# Fitting a minibinder to an AraC family regulator

The surface covered by this binder was largely helical, with exposed aromatic rings, several lysines and a few adjoining loops. It belongs to an AraC family transcriptional regulator from Listeriaceae, shown here as what may be a single domain.

Target sequence: PKKEAATSSKTSGEHKEIKQAIRYIKKNIHRSITLEEVANHVYLSPFYLSKLFKNELNINFINYVNEQKMLYAKEQLEKSDWAVHTIAKNLGFSRASYFCKVFKKEFKMTPKEYRDSLK

Starting binder, 93 residues: SVLKEFLKFKKTGDQLKKMHKKLKKKLKKAKSKKEKKEVKQEIRDVRNYLENLAGNAESYFHQNGLENHPFYKFLKKEFSKLFAAIKKALAMN

Every structure and binding change described here came from a model's predictions, and none from experiment.

The binder's second helix made most of the contacts, reaching from the target's Phe47 and Lys51, past Asn60 and Phe61, to Ser94 and Tyr98. Each candidate carried replacements in the binder and was compared with the running best, initially the starting design.

## Polar contacts along the second helix

The first candidate changed asparagine 48 to aspartate. The asparagine had hydrogen-bonded to the backbone of the target's Ser50 and rested against its Lys54. Predicted binding was essentially unchanged, so the starting design stayed. Aspartate kept the lysine contact but lost the bond, while binder Asn52 gained one to Ser50, perhaps compensating.

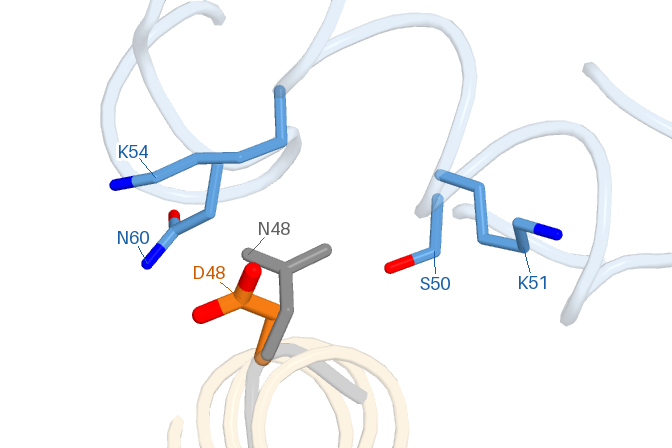
Asparagine 48 to aspartate, with the old side chain in gray, the new in orange, and target Ser50, Lys51, Lys54 and Asn60 in blue. Dashes in these pictures mark polar contacts in a single prediction; the text follows the consensus of the predictions, so the two can differ.

Next came glutamine 63 to glutamate. The glutamine had lain against the target's Phe93 and Tyr98 and hydrogen-bonded with Ser94. The calculation strongly disfavored this candidate. It could not be placed reliably on the target, so any explanation is tentative, but a negative charge may be costly beside those rings.

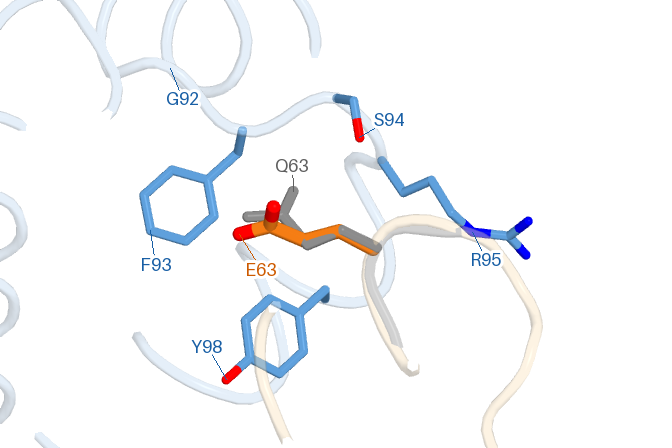
Glutamine 63 to glutamate, overlaid on the earlier design's pose near target Phe93, Ser94 and Tyr98.

Asparagine 52 to aspartate was paired with serine 59 to asparagine. Asn52 had touched the target's Asn60 and Phe61 and bonded to the backbone of Phe61 and Ile62; Ser59 had touched its Tyr98. Predicted binding improved, and the pair entered the running best. Asp52 kept the backbone bonds, added one to the target's Ser50 and reached its Leu35, while Asn59 bonded to Tyr98. A carboxylate suits backbone NH groups, but either replacement could have supplied the gain.

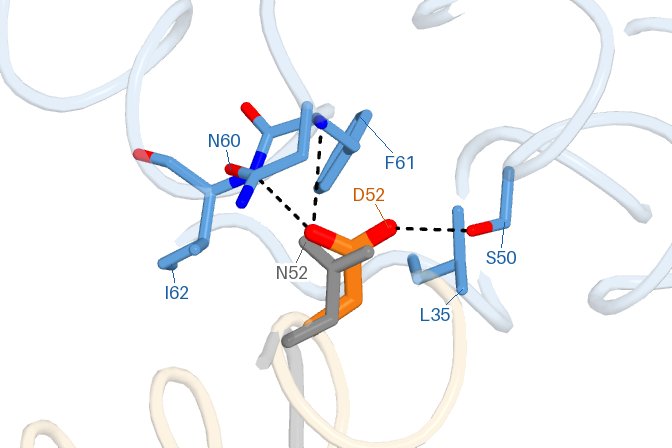
Asparagine 52 to aspartate, among target Leu35, Ser50, Asn60, Phe61 and Ile62.

## Around the target's Phe47 and Lys51

Another candidate took tyrosine 49 to valine. The ring had spread across the target's Leu35, Pro46, Phe47 and Ser50. This was predicted to be severely damaging. Valine reached only Phe47, suggesting that a small hydrophobic group could not fill the space.

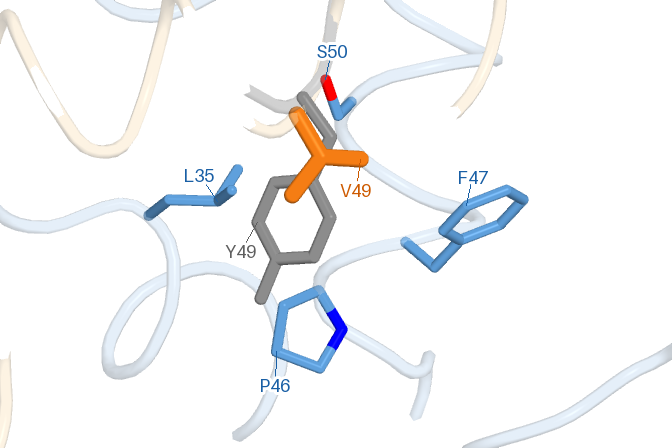
Tyrosine 49 to valine, beside target Leu35, Pro46, Phe47 and Ser50.

With aspartate 45 to arginine, the residue replaced had touched the target's Phe47 and formed a salt bridge with its Lys51. The candidate underperformed badly in silico. Arginine still touched both, but put positive charge near the lysine, probably turning attraction into repulsion.

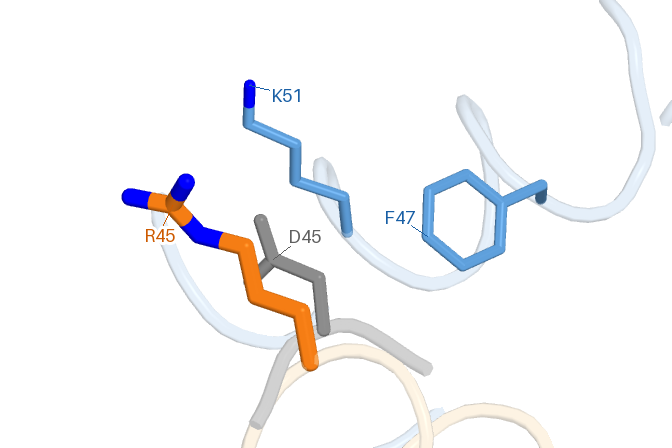
Aspartate 45 to arginine, beside target Phe47 and Lys51.

Then came tyrosine 49 to glutamine, again replacing the ring that covered the target's Leu35, Pro46, Phe47 and Ser50. Predicted binding was sharply reduced. Glutamine also met only Phe47, and binder Met19 and Asp45 lost contact with that residue. The broad ring seemed to support its neighbors' packing as well as its own.

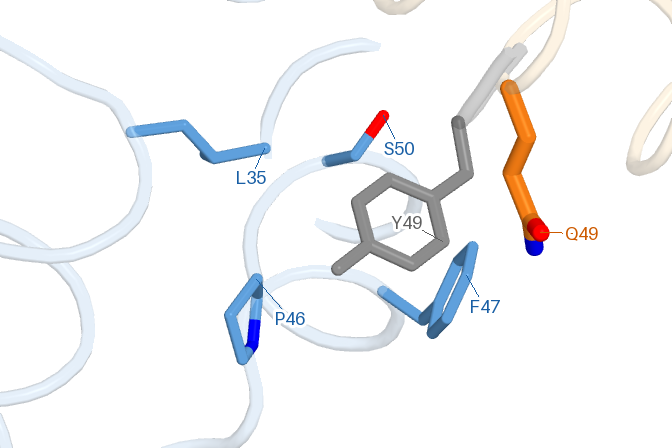
Tyrosine 49 to glutamine, facing target Leu35, Pro46, Phe47 and Ser50.

## The target's Asn60 and Lys51

Glutamate 51 to arginine replaced a side chain hydrogen-bonded to the target's Asn60. The reversal was predicted to be tolerated, though it was not kept. Arginine leaned on Asn60, close to the like-charged target Lys54, and binder Asn48 picked up a bond to Asn60. The glutamate's bond appeared replaceable.

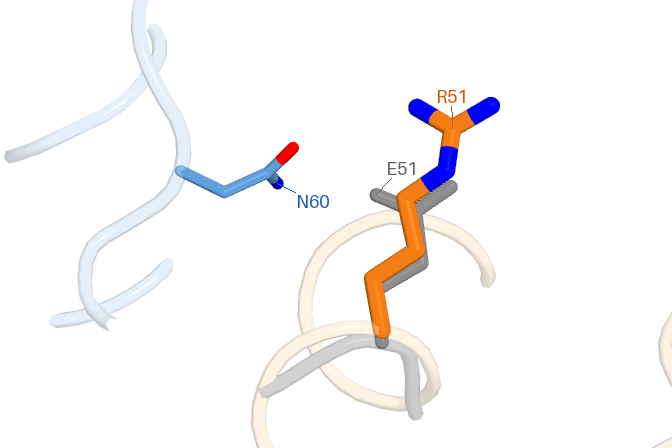
Glutamate 51 to arginine, next to target Asn60.

The following candidate changed aspartate 45 to threonine, at the residue that touched the target's Phe47 and paired with its Lys51. It was disfavored by the calculation. Threonine preserved the packing without the salt bridge. Since a neutral residue cost something and a positive one cost more, the negative charge itself probably mattered.

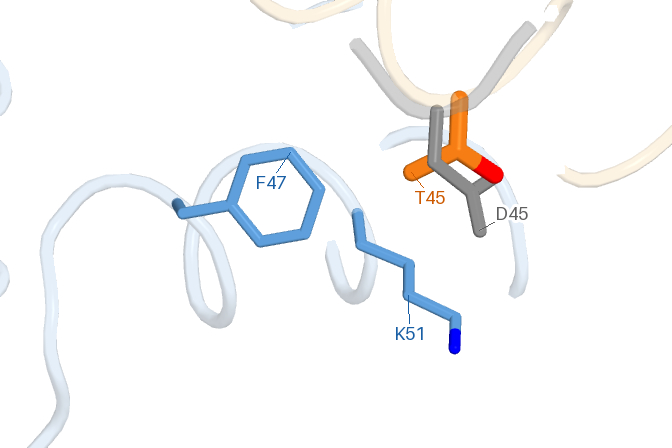
Aspartate 45 to threonine, against target Phe47 and Lys51.

## From the target's Thr34 to Tyr98

Asparagine 56 to glutamate altered a residue resting on the target's Thr34. This candidate outperformed the running best in silico and took its place. Glutamate touched the target's Thr34 and Ile62 and bonded to its Leu35 backbone. Those contacts might have helped, but so might simply removing asparagine, a poor helix former.

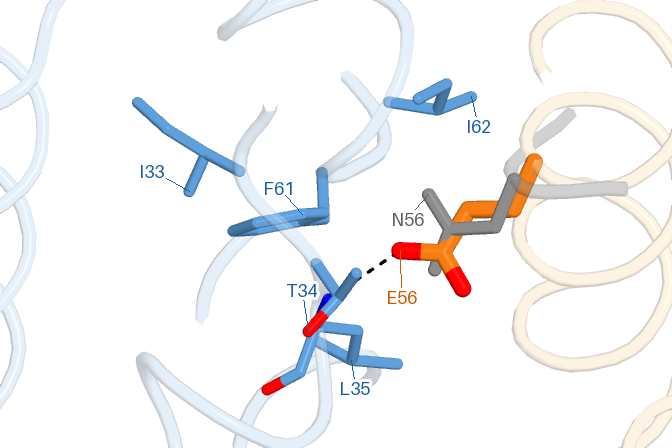
Asparagine 56 to glutamate, near target Thr34, Leu35 and Ile62.

Glutamate 51 to glutamine then accompanied asparagine 59 to proline. The old residues had hydrogen-bonded to the target's Asn60 and Tyr98, respectively. Predicted binding was reduced. Both bonds vanished: Gln51 only grazed the target, while Pro59 still rested on Tyr98. Proline disrupts helices and was the likelier cause, although it was not tested alone.

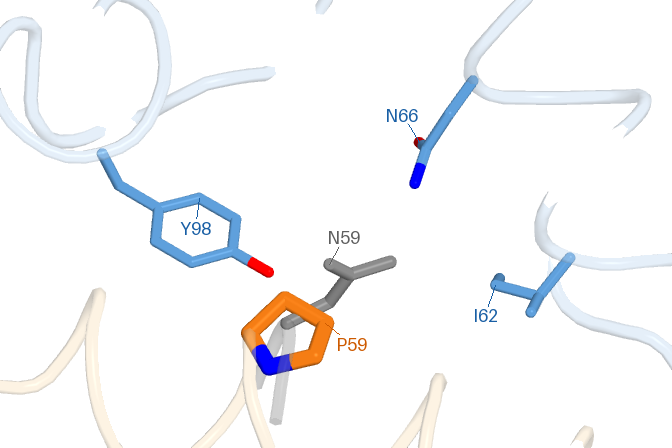
Asparagine 59 to proline, near target Ile62, Asn66 and Tyr98.

The same bonding residues changed again with glutamate 51 to methionine and asparagine 59 to aspartate. Predicted binding hardly moved, and the running best remained. Met51 lay against the target's Asn60, and Asp59 scarcely reached its Ser32 and Tyr98. Neither original bond looked essential, though a new salt bridge from binder Lys8 to target Glu36 may have offset losses.

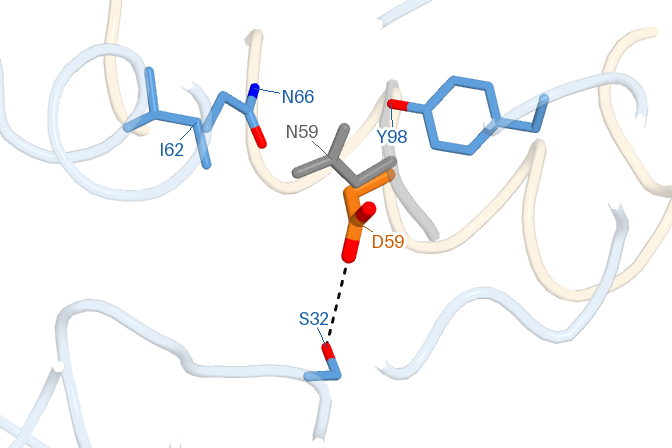
Asparagine 59 to aspartate, near target Ser32, Ile62, Asn66 and Tyr98.

Glutamate 58 to valine involved a residue that by then only brushed the target's Tyr98. The replacement was predicted to be damaging. Valine made equally little contact, so local packing did not explain the result. Its branched shape may have strained the helix; elsewhere, binder Met19 lost contact with the target's Phe47.

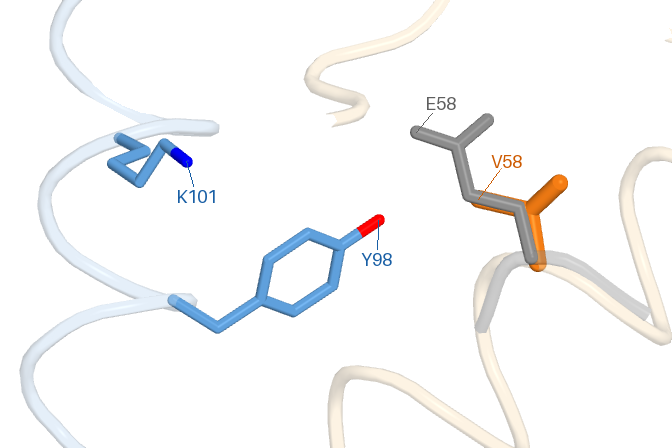
Glutamate 58 to valine, near target Tyr98 and Lys101.

## Beside the target's Ile62 and Ser94 loop

One candidate combined glycine 55 to tyrosine with glutamine 63 to tryptophan. The glycine had hardly met the target's Ile62; the glutamine had contacted its Phe93, Ser94 and Tyr98. The calculation heavily disfavored the pair. Tyr55 pressed against target Ile62 and Asn63, while Trp63 kept the aromatic contacts and reached Ser32 but lost the bond to the Ser94 backbone. Crowding was plausible, from either ring or both.

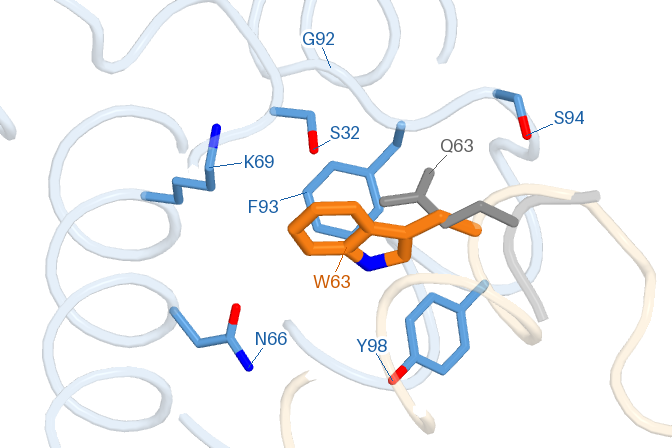
Glutamine 63 to tryptophan, among target Ser32, Phe93, Ser94 and Tyr98.

Glutamate 51 to aspartate came with glutamate 58 to methionine. The former glutamate had bonded to the target's Asn60, and the latter had skimmed its Tyr98. The pair was predicted to be tolerated and was not adopted. Both new side chains made little contact. Methionine suits helices better than valine, which could explain the different outcomes at position 58.

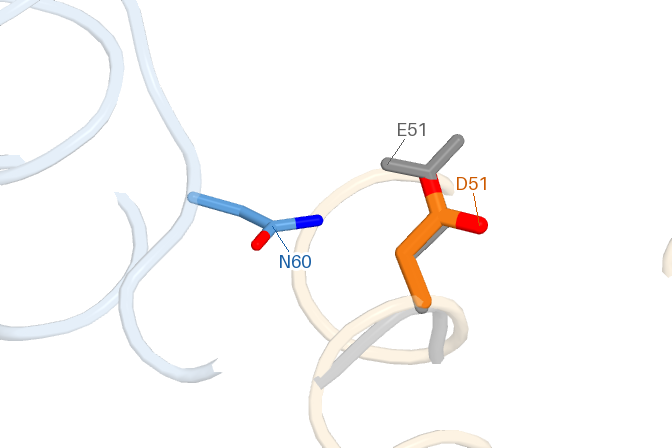
Glutamate 51 to aspartate, beside target Asn60.

Glutamine 63 to leucine revisited the residue lying on the target's Phe93 and Tyr98 and bonding with Ser94. Predicted binding was about the same, and glutamine stayed. Leucine retained the packing and the bond from its own backbone to Ser94, losing the side-chain bond. Neutral packing of moderate size apparently sufficed.

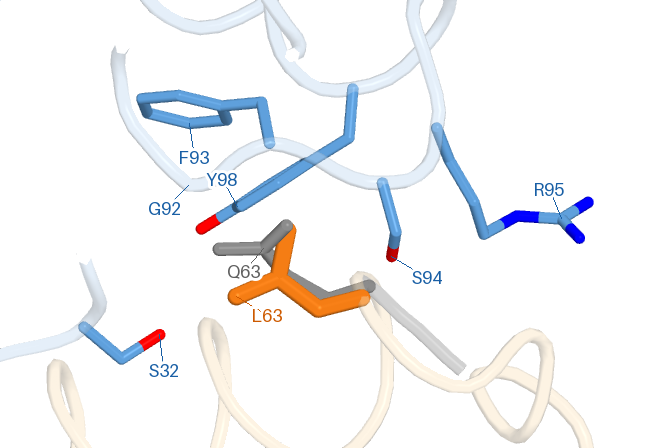
Glutamine 63 to leucine, against target Phe93, Ser94 and Tyr98.

Glutamate 56 to alanine shortened a side chain that touched the target's Thr34 and Ile62 and bonded to its Leu35 backbone. The calculation showed no clear preference, so glutamate was retained. Alanine merely brushed Ile62. Because both residues favor helices, the earlier gain may have owed more to helix stability than to glutamate's contacts.

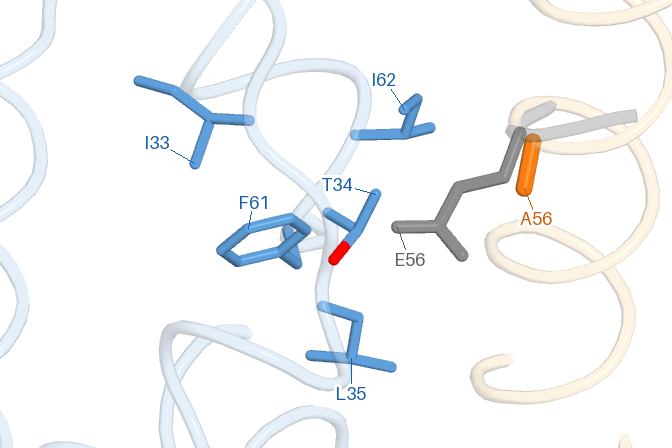
Glutamate 56 to alanine, near target Thr34, Leu35 and Ile62.

## What the target wants

The overall best carried asparagine 52 to aspartate, asparagine 56 to glutamate and serine 59 to asparagine. It far outperformed the starting design in silico, with a confidently modelled interface.

Final binder: SVLKEFLKFKKTGDQLKKMHKKLKKKLKKAKSKKEKKEVKQEIRDVRNYLEDLAGEAENYFHQNGLENHPFYKFLKKEFSKLFAAIKKALAMN

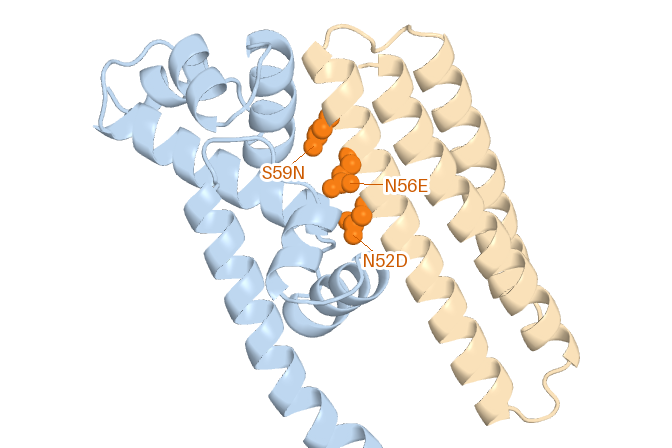
The final complex, with the target in pale blue, the binder in pale orange, and side chains that differ from the start as orange spheres.

The predictions favored a broad ring at binder position 49, covering the target's Leu35, Pro46 and Phe47, and a negative charge at 45, facing its Lys51. At 63, they favored a neutral, medium-sized side chain, glutamine or leucine, against the target's Phe93 and Tyr98. Asp52, bonding to the target's Ser50 and the backbone of Phe61 and Ile62, was favored together with Asn59, though their contributions were not separated.

Position 56 accepted helix-friendly glutamate or alanine, 48 accepted aspartate, and 51 was permissive. The calculations argued against valine or glutamine at 49, loss or reversal of the charge at 45, glutamate at 63 and valine at 58. On evidence from pairs only, they also discouraged proline at 59 and bulky rings at 55 and 63 together.